Designing a minibinder for a Rhodopirellula initiator NS1 family protein

The surface this binder covers is made mostly of loops, one of them rich in glycine and alanine, together with some strand and a little helix. It belongs to an initiator NS1 family protein from Rhodopirellula sp. JC737, and the sequence used may be just one domain. All structures and binding outcomes here come from computation, not measurement.

Target sequence: MPAEATDALRNGSAFELLSLDPSYLDAEQRPNDFHNWNTLGATPVSRDDRTKIAELLIASVPENPGAIAACFNPRHGIRVVHDNQQFDFVICFECLQIYWYIDDEKQPTILTSGSPLPAFNGILRGASIPLADPA

Starting binder, 87 residues: VELYYLNKDEMIVVLEGVLARLPGLANTPRGKRLARSIEKLKAEGDGEHLAAVADVIQEFLSSPYRRAFVEAFREAYAEDEARKARQ

This is the structural model for those sequences.
Amino acid sequence: MPAEATDALRNGSAFELLSLDPSYLDAEQRPNDFHNWNTLGATPVSRDDRTKIAELLIASVPENPGAIAACFNPRHGIRVVHDNQQFDFVICFECLQIYWYIDDEKQPTILTSGSPLPAFNGILRGASIPLADPA
Amino acid sequence: VELYYLNKDEMIVVLEGVLARLPGLANTPRGKRLARSIEKLKAEGDGEHLAAVADVIQEFLSSPYRRAFVEAFREAYAEDEARKARQ
């Protein structure tokens, strides 16, 4: 994982976890508030929970099997503020890809694994945030 | 939603098959960028180059060419799977 992404995930503030709808919708049907994906809900995350999912996500990058899916169906997002910049992560665990942005500027895609998925969903369920339908 | 998990070698074969099926798309700036990304993946062969290819694929998936790209990808993938089964 790029050092800037790692630093933001570990040390940033205002850490939010988002549940995203991977359905493709026209802009008029999507009150788009997370990089063209409709948000089903968002929750602030406790210090212990953010440390858990941040370290799981960072560790998932070297676990990538040297393969990806040729699709993008993101169901999770992270927003965090670090060094007065907004860091956004659009995560497709199914597709093994992370799109990320610094102040809305797209950065090179990060390849990942699906291993953090249960922990992300556990936090969202605990906050009563709806999840998109499984693939 | 169909998922095709492709490693470097499979991605190269399939995406070259896509460009061959869509010569009009291949001649666009975006198609030329895809061809260049494939050549870099061939030459260097690491995860960063696979991620760069994924970025260009997403540009097609977010463009008016989405349907044509997906259909060509499915066909190229099926052809490569059939080829591998004969080996």
């Amino acid at each position: 994982m790029p050092a800037e992404a790692t630093d933001a995930l570990r040390n940033g503030s205002a850490f939010e976890l988002l549940s995203l709808d991977p359905s493709y919708l026209d802009a008029e049907q999507r009150p788009n508030d997370f990089h063209n994906w409709n948000t089903l809900g968002a929750t602030p995350v406790s210090r212990d929970d953010r440390t858990k999912i941040a370290e799981l996500l960072i560790a998932s990058v070297p676990e990538n099997p040297g393969a990806i899916a040729a699709c993008f169906n993101p169901r999770h997002g992270i927003r965090v503020v670090h060094d007065n910049q907004q860091f956004d992560f659009v995560i497709c665990f199914e597709c093994l890809q992370i799109y990320w942005y610094i102040d809305d500027e797209k950065q090179p895609t990060i390849l990942t694994s699906g291993s953090p998925l249960p922990a992300f969903n556990g936090i969202l369920r605990g906050a009563s945030i709806p999840l998109a339908d499984p693939a | 939603v169909e998922l095709y998990y492709l490693n470097k070698d499979e991605m190269i074969v399939v995406l070259e098959g896509v460009l061959a099926r869509l010569p009009g798309l291949a001649n666009t700036p975006r198609g030329k960028r895809l061809a260049r990304s494939i050549e870099k993946l061939k030459a260097e062969g690491d995860g960063e180059h696979l991620a760069a290819v994924a970025d260009v694929i997403q540009e097609f998936l977010s463009s008016p060419y989405r349907r044509a790209f997906v259909e060509a990808f499915r066909e190229a993938y099926a052809e490569d799977e059939a080829r591998k089964a004969r080996q």

Every swap is made in the binder. Each variant is built on and compared with the reference, the best design so far, beginning with the starting binder.

1. Problem: What does N7I do in the binder's N-terminal loop? Solution: The variant is predicted to bind worse and is dropped. Binder Asn7 only grazes target Gly66 and Ala67, yet isoleucine leaves no reliable model of the complex. Asparagine may suit the backbone shape where this loop leads into helix 1.

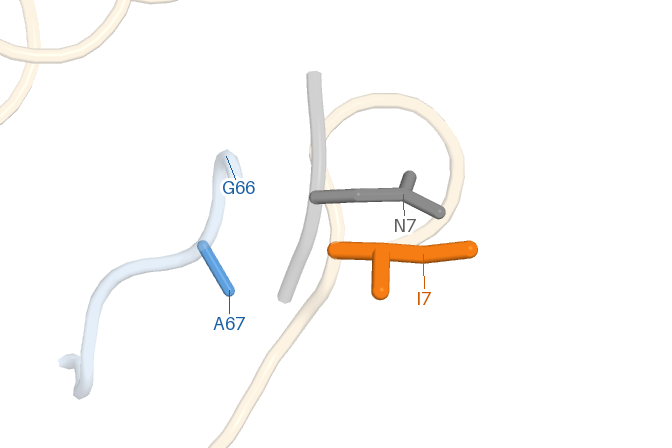
N7I beside target Gly66 and Ala67, with the old side chain gray, the new one orange and target residues blue. Here and below, any dashes link polar atoms that lie close in one sampled model; some don't hold up in repeat predictions, and the text doesn't count them.

2. Problem: How does Y5I+Q58A, in the N-terminal loop and helix 4, fare? Solution: Predicted affinity increases, making this the reference. Binder Ile5 keeps tyrosine's contact with target Leu96 but gives up Ala69 and a hydrogen bond to the Glu94 backbone. Binder Ala58 still touches target Tyr99, without glutamine's hydrogen bond. Smaller side chains may let the binder settle closer, as its Ile57 now reaches target Ala70, but neither swap can be credited alone.

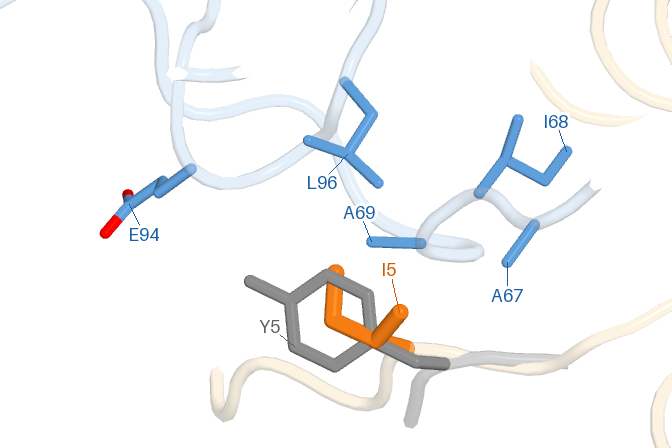
Y5I with target Ala67, Ile68, Ala69, Glu94 and Leu96.

3. Problem: What follows from L6E, in the same loop? Solution: The modelled interaction gets much weaker, and the reference stands. Binder Leu6 hydrogen-bonds to target Ile68, backbone to backbone. Glutamate could in principle do likewise, but no dependable binding position emerges, suggesting that leucine's nonpolar side chain helps hold the loop in place.

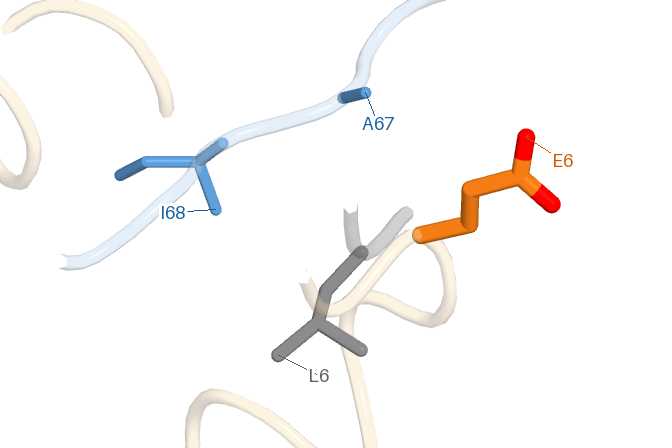
L6E next to target Ala67 and Ile68.

4. Problem: What happens with L50I, in helix 4? Solution: It is predicted to bind far worse and is discarded. Binder Leu50 nestles against target Gly66, Ala67, Ile68 and Leu111, whereas the isoleucine variant cannot be placed with confidence. These side chains are isomers, so shape probably matters: isoleucine branches nearer the backbone.

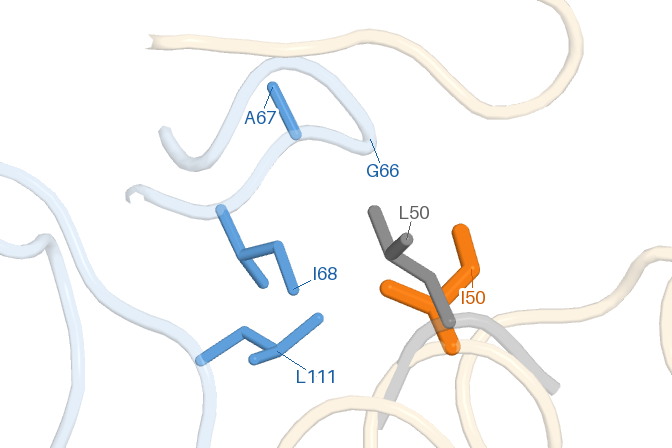
L50I among target Gly66, Ala67, Ile68 and Leu111.

5. Problem: And E2D+L50V, which shortens side chains at the N-terminus and in helix 4? Solution: The pair is computed to be highly unfavorable and is not kept. No trustworthy complex forms. Binder Glu2 only brushes target Cys71, so losing the close fit of binder Leu50 is the likelier cause, though the swaps are not separated.

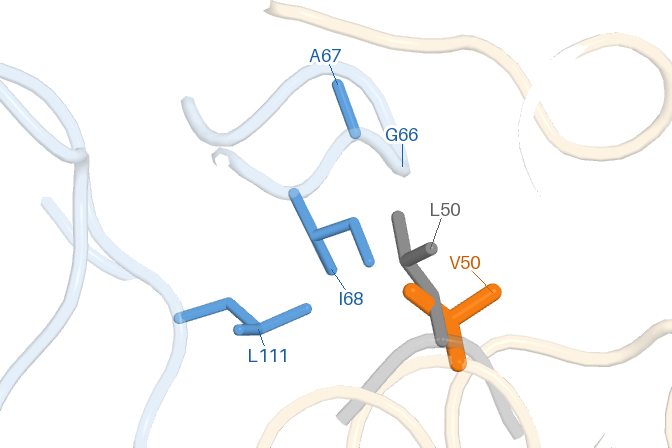
L50V with target Gly66, Ala67, Ile68 and Leu111.

6. Problem: What is the effect of A51N, also in helix 4? Solution: Predicted affinity decreases sharply, so alanine stays. Binder Ala51 rests against target Leu111, and with asparagine the binding position becomes uncertain. There may be too little room for a larger group.

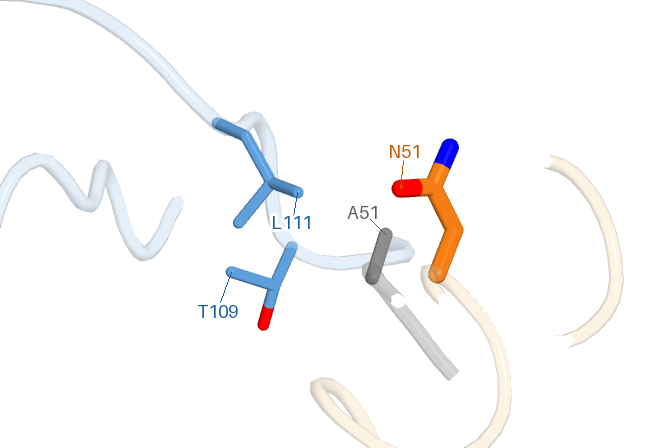
A51N near target Thr109 and Leu111.

7. Problem: How does F73W, in helix 5, compare? Solution: This variant is predicted to bind much worse and is set aside. Binder Phe73 lies against target Ala70, while tryptophan yields no convincing arrangement. Its double ring plausibly overfills the space.

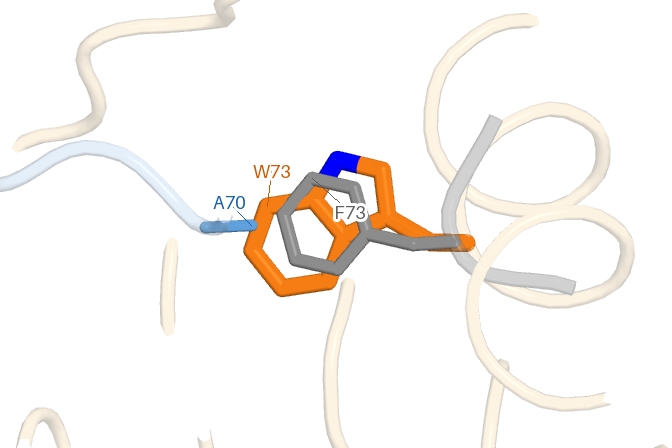
F73W beside target Ala70.

8. Problem: What comes of G47N, at the start of helix 4? Solution: The modelled interaction gets stronger, and the variant becomes the reference. Binder Gly47 hardly reaches target Leu111. Asparagine leans on it and hydrogen-bonds to target Asn64, apparently filling a gap that has both nonpolar and polar neighbors.

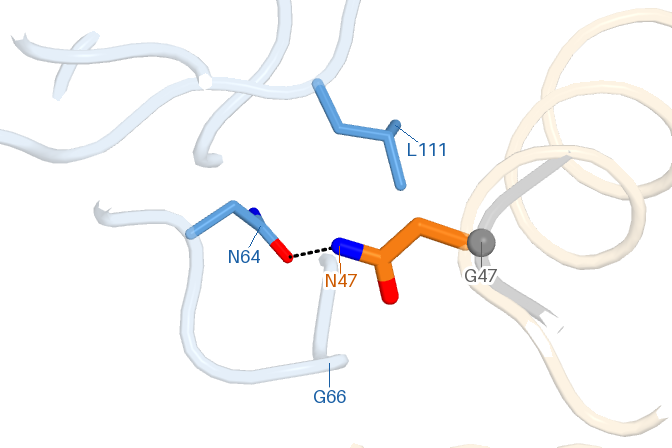
G47N with target Asn64, Gly66 and Leu111.

9. Problem: What does A51I do, a turn further along the helix? Solution: The swap is computed to be strongly unfavorable and is left behind. Like alanine, isoleucine touches target Leu111, but binder Asn47 loses its hydrogen bond to target Asn64. Since asparagine here also fares poorly, bulk seems a better explanation than polarity.

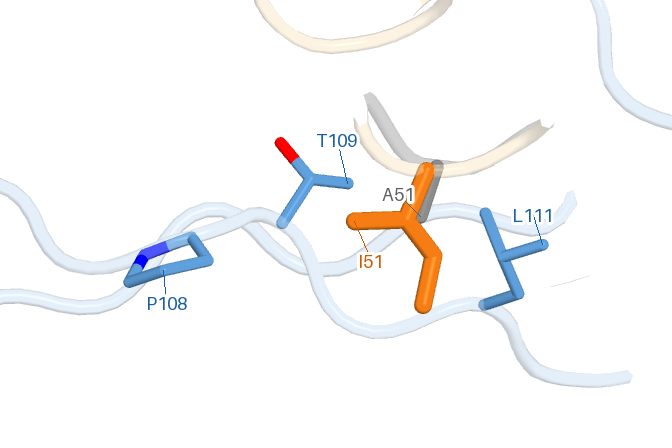
A51I with target Pro108, Thr109 and Leu111.

10. Problem: How does Y4E, in the N-terminal loop, turn out? Solution: It is predicted to bind better and takes over as the reference. Both side chains merely skim target Ile68, Ala69 and Ala70, so the effect is probably indirect. Binder Val1 gains a backbone hydrogen bond to target Asn73, and binder Leu3 moves from target Glu94 onto Ala70 and Cys71.

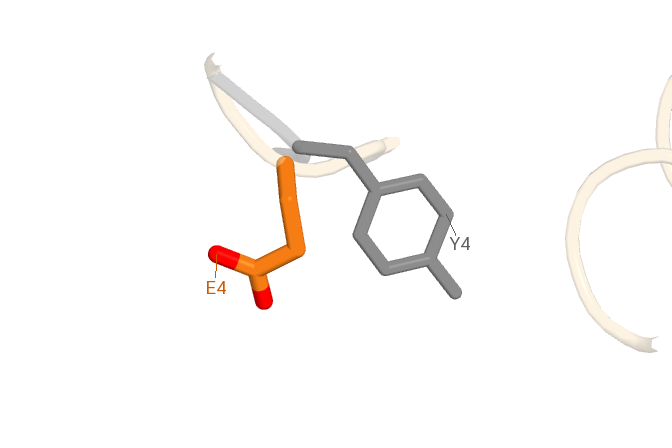
Y4E, with no target residue close enough to be drawn.

11. Problem: What about L3E+I5M, on either side of that position? Solution: Predicted affinity decreases steeply, and neither swap is kept. Binder Glu3 leaves target Ala70 and Cys71 for Glu94, where like charges may repel. Binder Met5 retains target Ile68 and Leu96 but trades Ala67 for Ala69. Hydrogen bonds from the backbone of binder Val1 and Lys8 to target Asn73 and Gly66 also vanish. Either swap could be responsible.

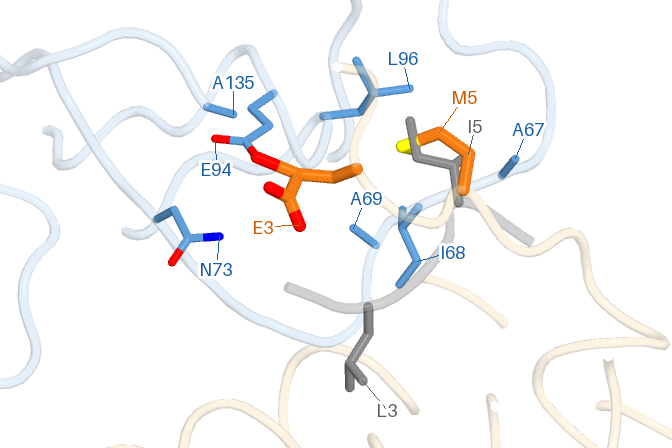
L3E+I5M with target residues including Ile68, Asn73, Glu94 and Leu96.

12. Problem: What happens with F73L, in helix 5? Solution: Predicted affinity is about unchanged, so the reference holds. Leucine keeps the contact with target Ala70 and adds Cys71, and binder Tyr77 hydrogen-bonds to the target Ala70 backbone. Lost hydrogen bonds at binder Val1 and Lys8 may offset these gains. The position seems to accept a smaller nonpolar group more readily than a larger one.

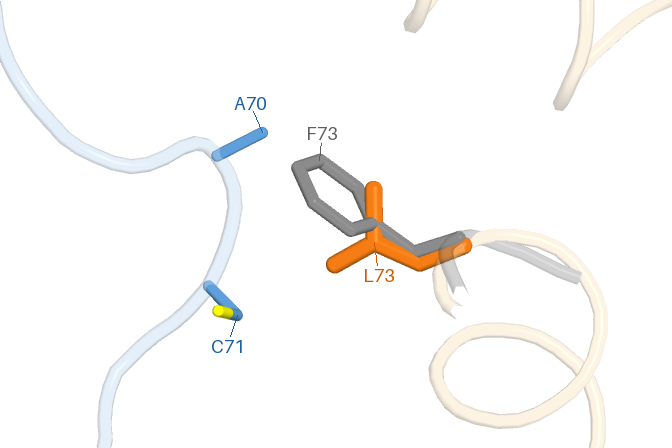
F73L near target Ala70 and Cys71, with the old binder laid onto the new pose.

13. Problem: What does D46T do in the loop before helix 4? Solution: The swap is computed to be favorable and joins the reference. Neither aspartate nor threonine touches the target consistently. Binder Lys8 now rests against target Gly66, but the contacts do not really explain the gain.

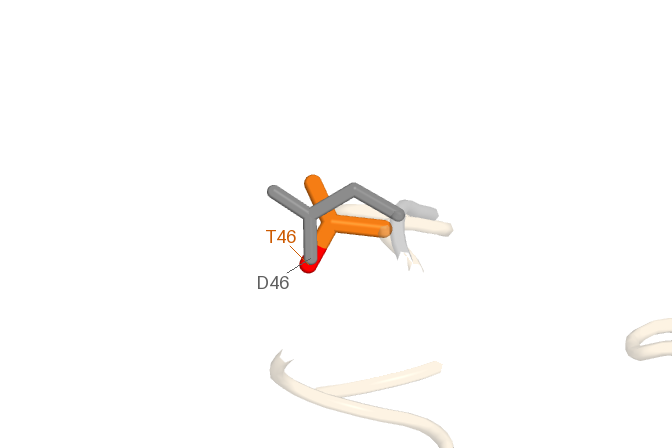
D46T, with no target residue within drawing range.

14. Problem: How does A54H, midway along helix 4, fare? Solution: The modelled interaction gets weaker, so alanine remains. Binder Ala54 scarcely meets target Ile68, Gln97 and Thr109. Histidine presses against target Ile68, Gln97 and Tyr99, hydrogen-bonding to the latter two and to the Ala69 and Ala70 backbone. However, binder Lys8 loses its hydrogen bond to target Gly66, binder Leu50 loses touch with Gly66, and binder Met11 leaves target Ile68. The ring may win its contacts by prying others apart.

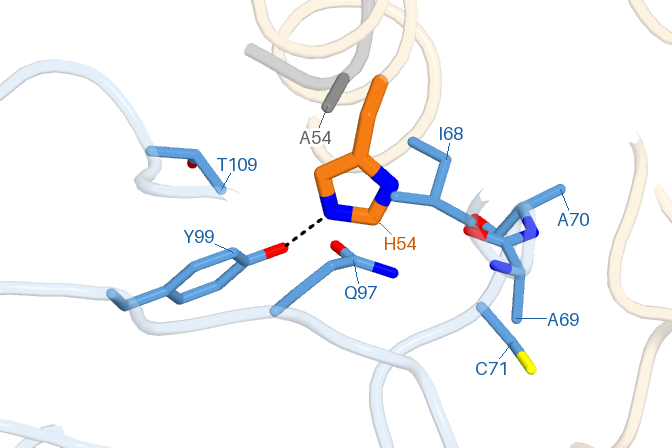
A54H among target residues including Ile68, Ala69, Ala70, Gln97 and Tyr99.

15. Problem: What results from I5R, in the N-terminal loop? Solution: The variant is predicted to bind about as well and is not adopted. Arginine loses target Ala67, keeps Ile68 and Leu96, and hydrogen-bonds to the backbone of Phe93 and Glu94. Its long carbon stem probably stands in for isoleucine while its charged tip finds polar partners.

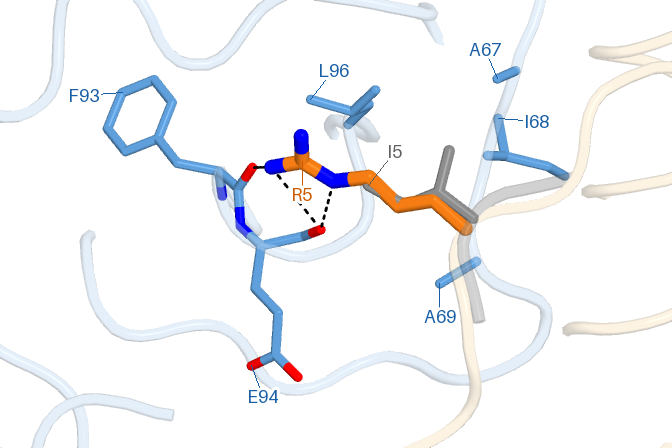
I5R with target Ala67, Ile68, Ala69, Phe93, Glu94 and Leu96.

16. Problem: What is the outcome of L50Q, in helix 4? Solution: Predicted affinity decreases greatly, and leucine stays. Glutamine still touches target Gly66 and Ile68 but misses Ala67 and Leu111. Together with the isoleucine and valine variants, this suggests a need for both leucine's shape and its nonpolar character.

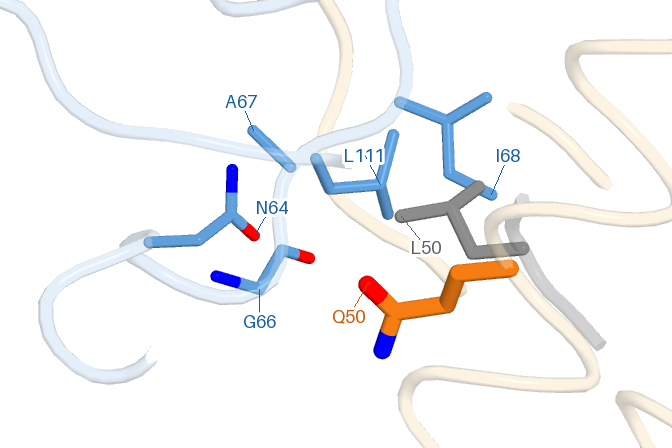
L50Q with target Asn64, Gly66, Ala67, Ile68 and Leu111.

17. Problem: What does F69Y, which adds a hydroxyl in helix 5, do? Solution: The modelled interaction gets far weaker, and the swap is dropped. Either ring makes only glancing contact with target Ala70, but binder Leu3 slips off Ala70 and binder Val1 loses its bond to target Asn73. The hydroxyl may disturb the binder's own packing, though the contacts hardly account for so large an effect.

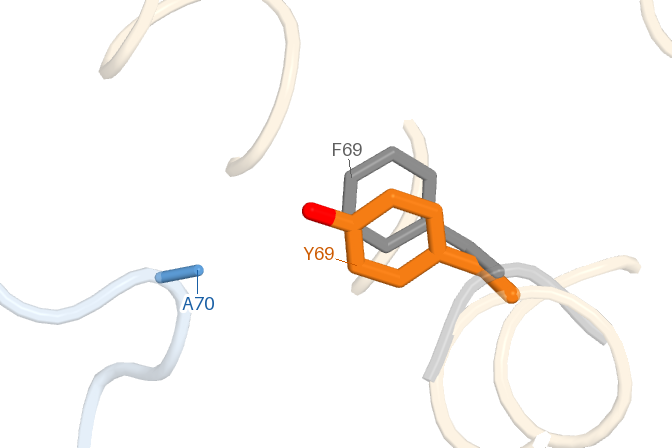
F69Y beside target Ala70.

18. Problem: How does A51G+L61K, both in helix 4, compare? Solution: The pair is computed to be roughly neutral, leaving the reference in place. Binder Gly51 largely withdraws from target Leu111, and binder Lys61 exchanges leucine's contact with target Cys71 for a hydrogen bond to the Ala70 backbone. Binder Glu2 pairs its backbone with target Ala70 and Cys71, while binder Val1 releases target Asn73. Gains and losses may cancel, with each swap's share unknown.

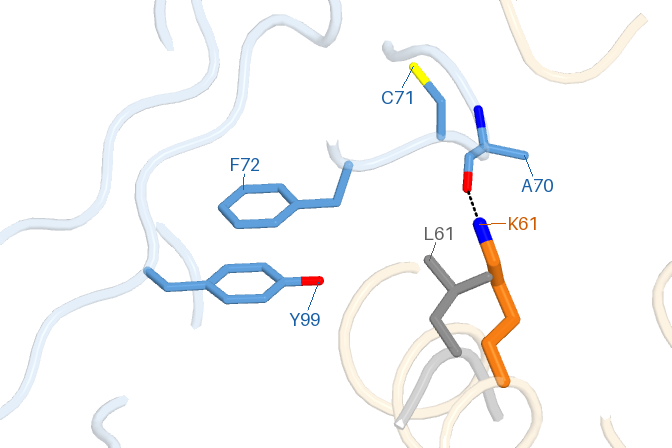
L61K with target Ala70, Cys71, Phe72 and Tyr99.

The best design is variant 13, which carries Y4E+Y5I+D46T+G47N+Q58A and is predicted to bind far better than the starting binder, with a confidently modelled interface.

Final binder: VELEILNKDEMIVVLEGVLARLPGLANTPRGKRLARSIEKLKAEGTNEHLAAVADVIAEFLSSPYRRAFVEAFREAYAEDEARKARQ

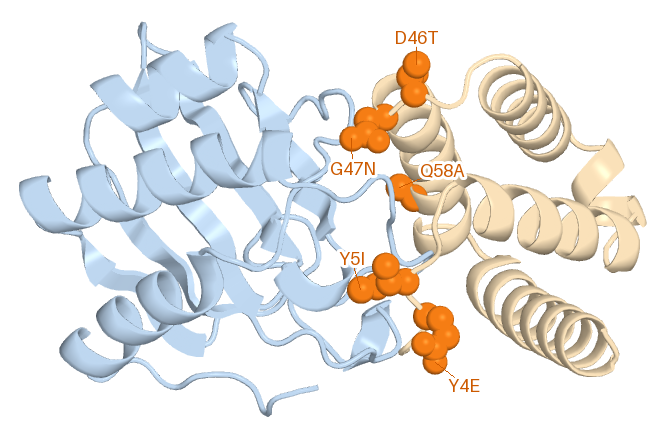
The whole final complex, with the target pale blue, the binder pale orange and side chains that differ from the start as orange spheres.

The predictions favor a binder that follows the target loop from Gly66 to Asn73, making backbone hydrogen bonds from binder Val1, Leu6 and Lys8 and nonpolar contacts from binder Leu3, Met11, Ile57, Leu61 and Phe73. Binder position 5 accepts isoleucine or arginine against target Ile68 and Leu96, and position 73 accepts phenylalanine or leucine against target Ala70.

In helix 4, they favor leucine at binder position 50, between target Ile68 and Leu111, asparagine at 47, and small side chains at 51 and 54. Binder Ala58 faces target Tyr99, though it is tested only in a pair. Binder Asp55 forms a salt bridge with target Lys106 and hydrogen-bonds to Thr109, but is never varied. Binder Glu4 and Thr46 appear to help indirectly.

The changes to avoid in the binder, by these predictions, are replacing Leu50, adding bulk at 51, 54, 69 or 73, and putting glutamate at 6 or isoleucine at 7. Extra hydrogen bonds bring no expected benefit when they cost the existing fit along the target loop.